The target was a bacterial acylphosphatase: MTMQDHAAAATITVRGRVQGVGYRMFALRTARELGLVGTVRNEPDGRTVTIEVEGDRAAIETFAARCAQGPPRAHVEDCRIEWRTPTGQYRDFRIEV

The starting nanobody, numbered sequentially along its chain, was: QVQLVESGGGLVQPGGSLRLSCAASGFDFSEFFMNWVRQPPGKGLEWVSGISGYGAIITYADSVEGRFTIIRDNDKKMVYLQMTSLKTEDTAVYYCAKDRDWDIRRGKYVGDLDSEGQGTQVTVSS

Co-folded model of the target and the binder:
């Protein structure tokens, strides 16, 4: 693996019954399994989870597929992935408060 | 210099099969969600199917699910649409299209179509 060949970044926006169902812990665990860094947060609307993620592009794709399914109690209605230039600002994956 | 070249269309009877191909060049192919869209005679564009850069996400319009299969080959920079059990309502010009931003909900197409392929005609008729 070269240092920068597959570095990528994305914002993943998930809507539905995705808050209060263990979604953020699911995202944290999944990102760490895939070697990804970034953040996940609940949005104030009660129905949206926003993820900022950086790492290997193929790993982000796999992560997004899992986010579209969500944990067992979630009901995902929409999942949008917007690719961005990596910032290099994250050292781990964290839940934002 | 982006190019998408569709091929494989033709005239087929109902119940028949076709495989469409899309050859891509001029962009970093694996970075893009690839789609098939179609334009039936006298109608606007309809989204048919999409596949993510490394194939982890595959989606189909309800009208084609179970009958069509989308496949990509990143080494050859190709997208395919294997069509089976064709119906007269599948008659259309078929285009491949790329999206940088990925949307895994079906029924709405927002990709970039405006200067890419010429399409390939599929006609399903007795």
């Amino acid at each position: 693996m070269t240092m920068q060949d597959h570095a990528a970044a994305a914002t993943i926006t998930v809507r539905g019954r995705v808050q209060g169902v263990g979604y953020r812990m699911f995202a944290l665990r999944t990102a760490r399994e895939l070697g990804l860094v970034g953040t996940v947060r609940n949005e104030p609307d009660g129905r949206t989870v926003t993820i900022e993620v950086e790492g290997d592009r193929a790993a982000i794709e796999t992560f997004a597929a899992r986010c579209a399914q969500g944990p067992p109690r979630a009901h995902v209605e929409d999942c949008r992935i917007e690719w961005r230039t990596p910032t290099g600002q994250y050292r781990d994956f964290r839940i934002e408060v | 210099q982006v190019q998408l070249v569709e091929s494989g269309g033709g005239l087929v009877q109902p119940g028949g099969s076709l495989r469409l191909s899309c050859a891509a060049s001029g962009f970093d192919f694996s970075e893009f969600f690839m789609n098939w869209v179609r334009q039936p005679p006298g109608k606007g564009l309809e989204w048919v199917s999409g596949i993510s850069g490394y194939g982890a996400i595959i989606t189909y319009a309800d009208s084609v699910e179970g009958r069509f299969t989308i496949i990509r080959d990143n080494d050859k920079k190709m997208v395919y649409l294997q069509m089976t059990s064709l119906k007269t309502e599948d008659t259309a010009v078929y285009y491949c299209a790329k999206d940088r931003d990925w949307d895994i909900r079906r029924g709405k197409y927002v990709g970039d179509l405006d200067s890419e392929g010429q399409g390939t005609q599929v006609t399903v008729s007795s």

All structures and changes in binding described here were computed, not measured.

In the first candidate, D101M with R105H, predicted recognition of the target was poorer than in the starting design, which remained the reference (the best design so far). Both edits lay in the binder's third binding loop, CDR3. D101 had hydrogen-bonded to the backbone of target W83, while R105 had lain against target E77 and formed a salt bridge with target D78. Mostly neutral histidine would probably lose that attraction, but the candidate could not be placed reliably on the target.

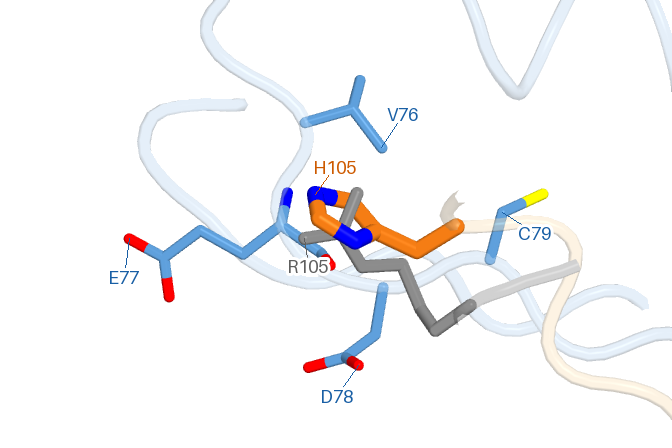
R105H is shown near target E77 and D78, with the old side chain gray, the new one orange and target residues blue. Here and below, any dashes link polar atoms that lie close in one sampled model; some don't hold up in repeat predictions, and the text doesn't count them.

I104W with V110E rendered the binder less potent at binding than the reference, according to the prediction. I104 had nestled against target A68 and C79, whereas V110 had no lasting contact. No dependable pose emerged; tryptophan may have been too large, or the added charge may have disturbed CDR3.

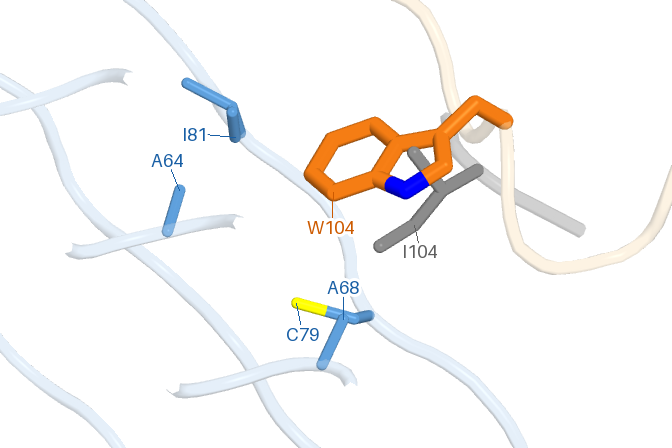
I104W is shown beside target A64, A68, C79 and I81.

Once E31L and I104Q were made, the modelled interaction was undermined and its geometry became uncertain. E31, in CDR1, had only grazed target R57. Polar glutamine plausibly suited the nonpolar patch at target A68 and C79 less well than isoleucine, though the two edits were not separated.

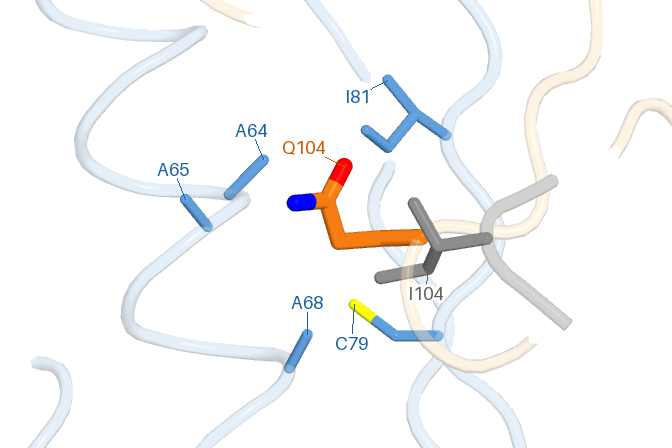
I104Q is shown with target A64, A65, A68, C79 and I81.

As for Y54L with I57F, the binder ended up with worse predicted binding and no clear placement. Both CDR2 residues had faced a target helix, Y54 resting on its R57, A58 and E61, and binder I57 on its A65. Removing one ring and adding another may have spoiled that fit.

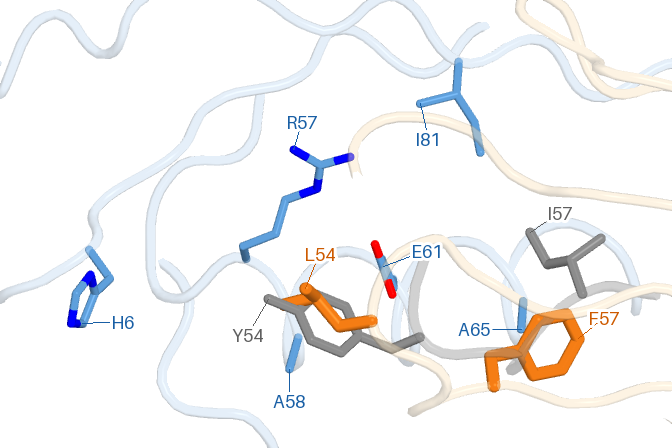
Y54L and I57F are shown with target R57, A58, E61 and A65.

In the candidate with G53H and R105K, the binder's computed hold on the target was weaker. The backbone of G53 had hydrogen-bonded to target E61. Lysine kept the positive charge that had paired with target D78, making histidine the more drastic change, but no reliable model showed what either did.

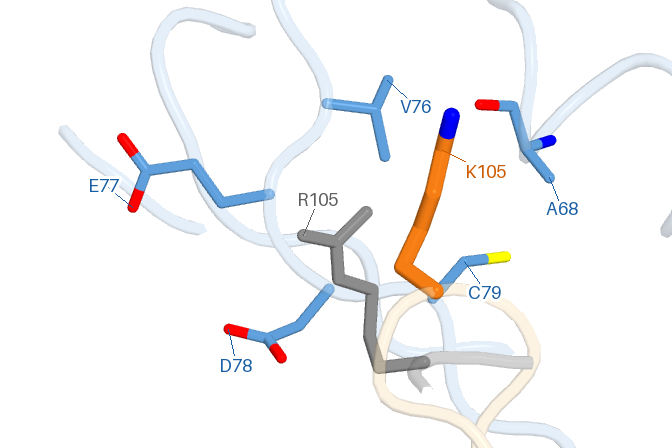
R105K is shown alongside target V76, E77, D78 and C79.

Incorporating G53H alone reduced predicted affinity and left the pose unresolved. In the reference, binder S52 and the backbone of residues 53 to 55 surrounded target E61 with hydrogen bonds. Such a tight turn may need glycine's small size or its freedom to adopt unusual backbone angles.

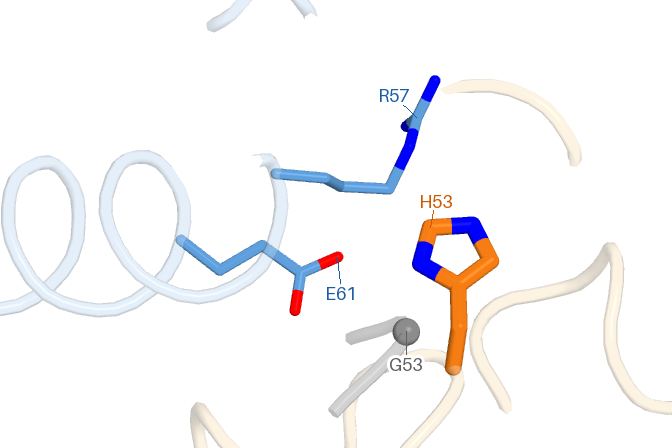
G53H is shown near target R57 and E61.

In the Y54L candidate, predicted recognition was poorer, so this edit was harmful even without I57F. The new contacts could not be established, but branched leucine presumably could not replace a flat ring spread across target R57, A58 and E61.

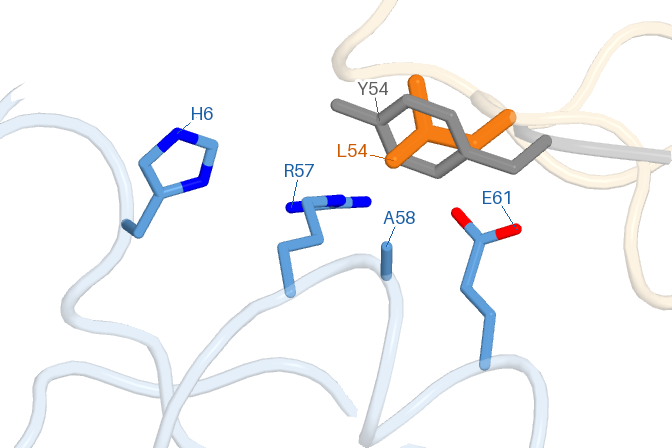
Y54L is shown with target H6, R57, A58 and E61.

I57F with D101Q was predicted to make the binder less potent at binding, with no settled pose. D101 had sat close to the like-charged target E82, so a neutral residue might have offered relief. Any such gain was apparently outweighed, perhaps by losing the hydrogen bond to target W83 or by phenylalanine crowding target A65.

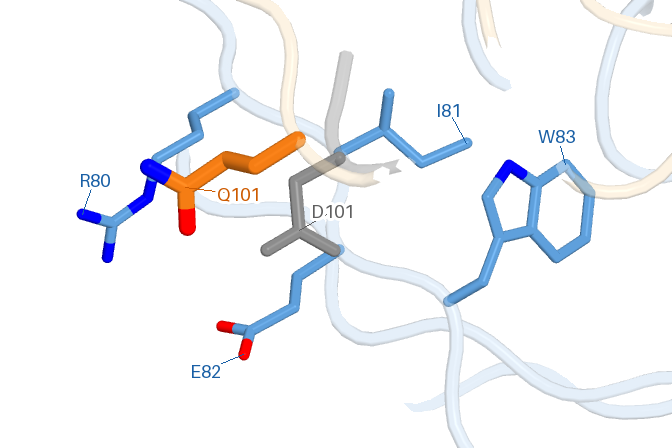
D101Q is shown beside target R80, I81, E82 and W83.

Once E31D and W102L were made, the modelled interaction was preserved at about the reference level, and neither edit was kept. D31 gained a backbone hydrogen bond to target R57. L102 lost tryptophan's packing against target I81 and W83 but retained the backbone pairing with I81, which needs no particular side chain.

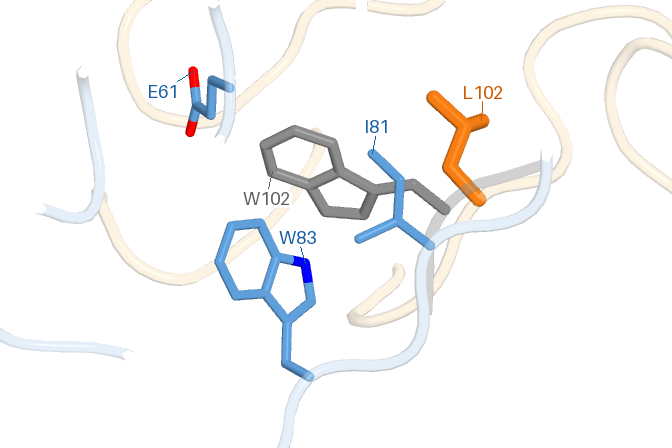
W102L is shown with target E61, I81 and W83.

As for D101G, the binder was expected to bind worse, and its position was uncertain. Glycine removed the charge near target E82, but also the side chain that had touched E82 and bonded to the backbone of target W83. Those contacts, or a stiffer loop, seemed worth more than the repulsion cost.

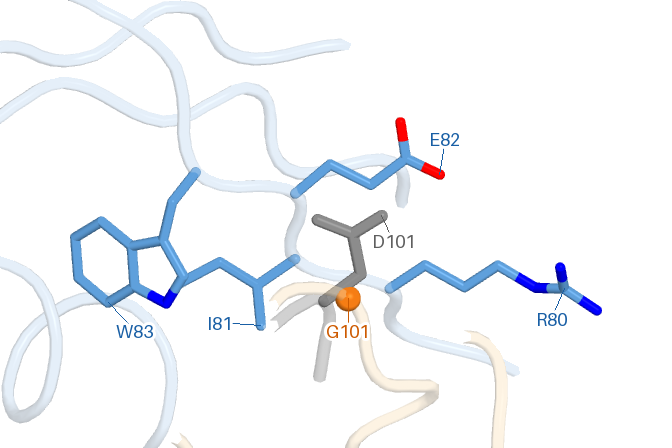
D101G is shown near target E82 and W83.

In the candidate with D101I and I104F, the binder's predicted hold was weaker, and no trustworthy complex was obtained. Isoleucine's side chain could not supply aspartate's hydrogen bond to target W83. Since every candidate lacking D101 had fared worse, this result said little about phenylalanine near target A68 and C79.

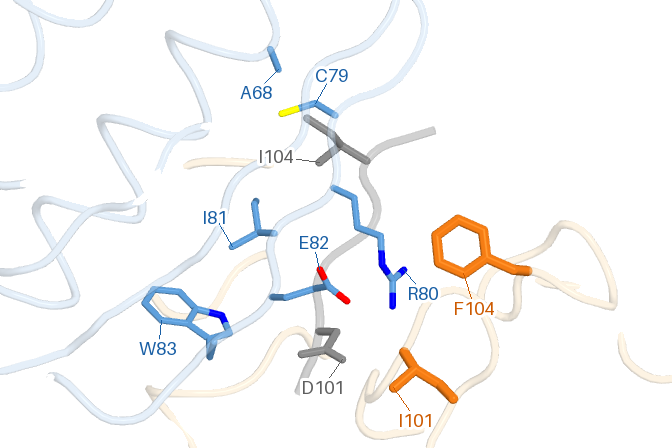
D101I and I104F are overlaid on the reference pose, with target A68, C79, E82 and W83.

Incorporating Y54G and D103P lowered computed affinity and gave no convincing arrangement. Glycine removed the ring that had covered the target helix. D103 had only brushed target C79 and R80, but proline could have distorted the backbone pairing made by its neighbours, W102 and I104. Either edit might have been responsible.

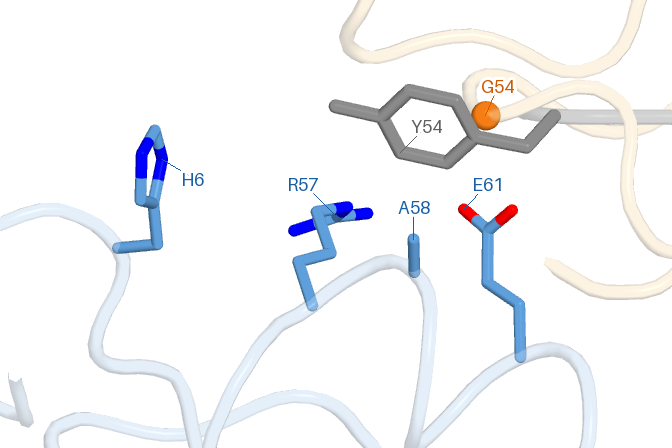
Y54G is shown with target H6, R57, A58 and E61.

In the candidate with W102L alone, predicted recognition was intact, and the reference stayed as it was. Packing against target I81 and W83 again disappeared while the backbone bond to I81 survived. The main chain therefore seemed to matter more here than the large ring.

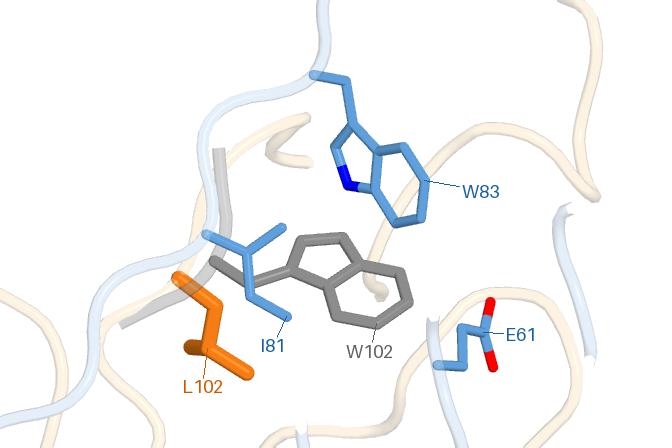
W102L is shown next to target I81 and W83.

Y54N left the binder less potent at binding than the reference in the prediction. Asparagine can form hydrogen bonds but offers little surface to lay over target R57, A58 and E61. Although its placement was unclear, the result joined that of leucine in suggesting a need for an aromatic ring.

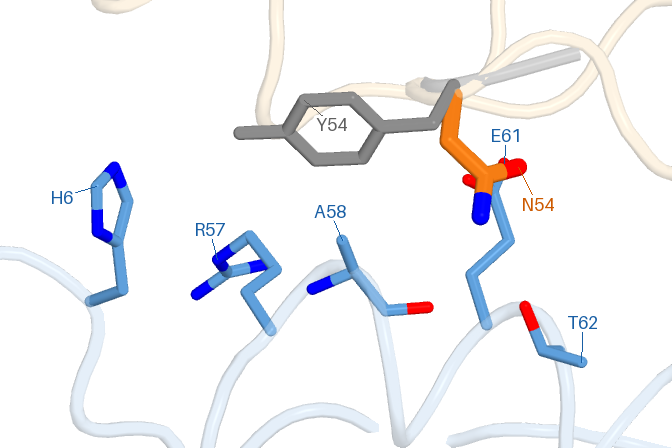
Y54N is overlaid on the reference pose, with target R57, A58, E61 and T62.

Once R105K and R106Y were made, the predicted interaction was strengthened, and this candidate became the reference. K105 still lay against target E77 and D78, though without arginine's salt bridge. R106 had made no steady contact, whereas Y106 rested on target E77. A ring against the carbon portion of that glutamate may have extended the interface along the strand, but neither edit was tested alone.

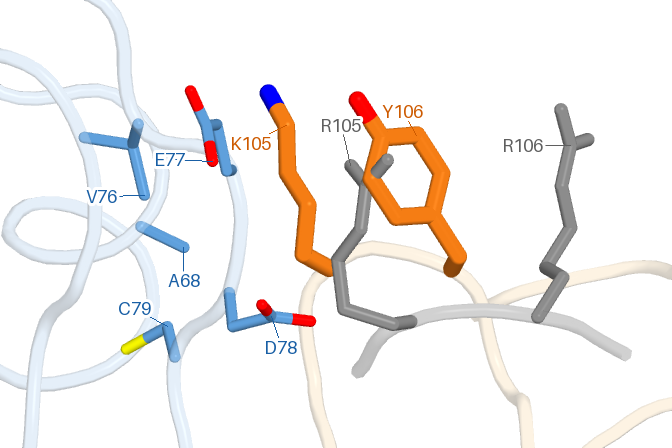
R105K and R106Y are shown with target V76, E77, D78 and C79.

As for S30D with D103F, the binder ended up binding better in the model, and both edits were carried forward. Position 30 only skimmed target R57 before and after. D103, which in the latest reference formed a salt bridge with target R80, gave way to a ring packed against that arginine, whose flat charged group suits aromatic partners. Elsewhere, Y54 gained a hydrogen bond to target H6 and Y106 a backbone pairing with target E77, while I104 lost its packing against target A64, A68 and C79. The gain may thus have involved a wider resettling of the loops.

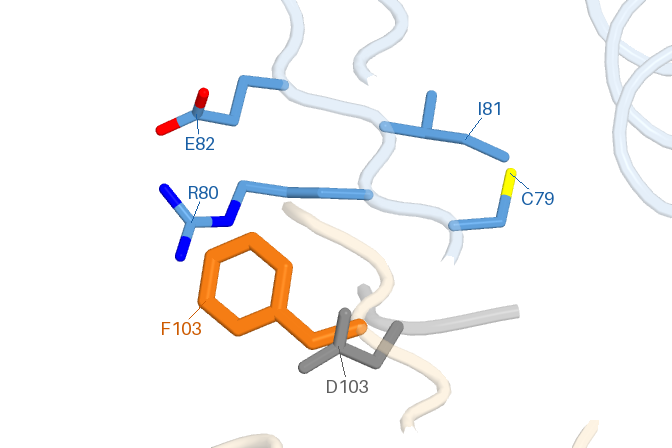
D103F is shown beside target C79, R80, I81 and E82.

In the candidate with Y54F and Y106G, the computed hold was essentially unchanged, and the reference stood. F54 lost contact with target H6 but kept the helix contacts, suggesting that the ring mattered more than its hydroxyl. G106 gave up packing against target E77 yet kept the backbone pairing, so that side chain also seemed dispensable in this setting.

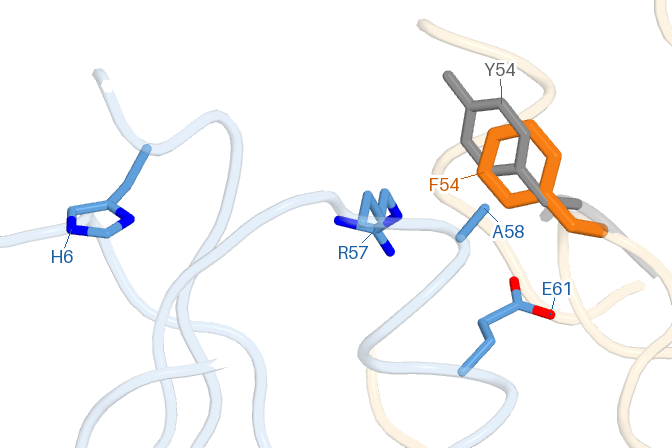
Y54F is shown with target H6, R57, A58 and E61.

Incorporating G53A and Y54F reduced predicted affinity sharply. Both residues kept their backbone bonds to target E61, although contact with target H6 was lost and D101 no longer held its charge close to target E82. These small changes did not explain so large a drop. Because Y54F had been tolerated alongside Y106G, suspicion fell on alanine straining the CDR2 turn, though it was not tried alone.

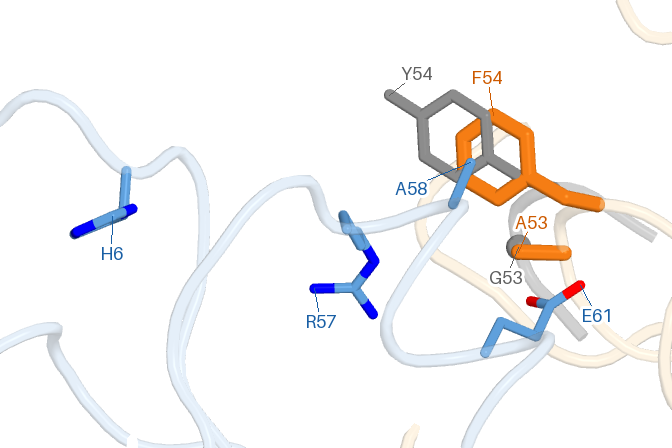
G53A and Y54F are shown near target H6, R57, A58 and E61.

In the I104F candidate, predicted recognition was better, and the edit was kept. I104 had retained only its backbone pairing with target C79. F104 preserved that bond and reached target A68 and I81, while K105 gained a salt bridge with target D78. The ring probably filled the nonpolar space between helix and strand. The same edit had fared worse together with D101I in the starting design, a reminder that a partner edit or a different background can hide a useful change.

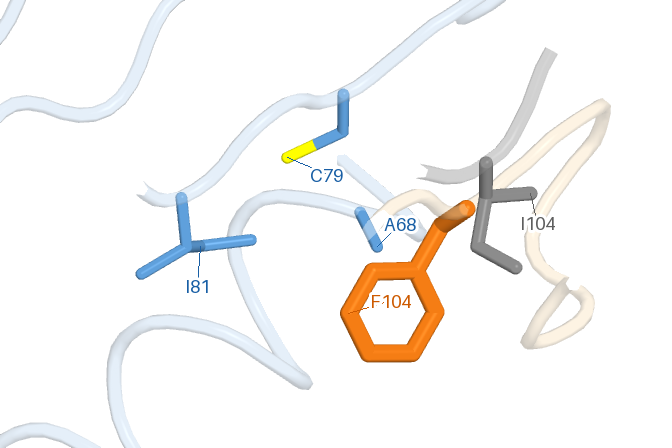
I104F is shown with target A68, C79 and I81.

This last candidate was the best overall, carrying S30D, D103F, I104F, R105K and R106Y. It was predicted to bind far better than the starting design, with moderate confidence in the modelled interface.

Its sequence was: QVQLVESGGGLVQPGGSLRLSCAASGFDFDEFFMNWVRQPPGKGLEWVSGISGYGAIITYADSVEGRFTIIRDNDKKMVYLQMTSLKTEDTAVYYCAKDRDWFFKYGKYVGDLDSEGQGTQVTVSS

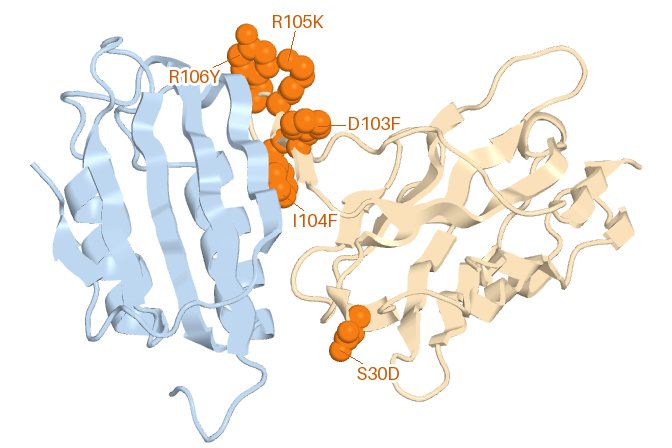
The final complex is shown with the target pale blue, the binder pale orange and the side chains that differ from the start as orange spheres.

The predictions favoured a binder that gripped the target's helix with CDR2 and its neighbouring strand with CDR3. On the helix, they favoured hydrogen bonds around target E61, glycine at binder position 53, and an aromatic ring at 54 over target R57, A58 and E61. Larger residues at 53 and non-aromatic ones at 54 appeared only in poorer candidates, as did phenylalanine in place of binder I57, although that edit was always paired with another.

Along the strand, they favoured backbone pairing from binder positions 102, 104 and 106 to target I81, C79 and E77, with some freedom of side chain at 102 and 106. The clearest side-chain gain was phenylalanine at 104, against target A68 and I81; tryptophan and glutamine there fared worse, each with a second edit. The best design also placed a ring at 103 against target R80 and a positive charge at 105 beside target D78. Finally, the predictions favoured keeping aspartate at 101 despite the nearby target E82, since every candidate that replaced it did worse.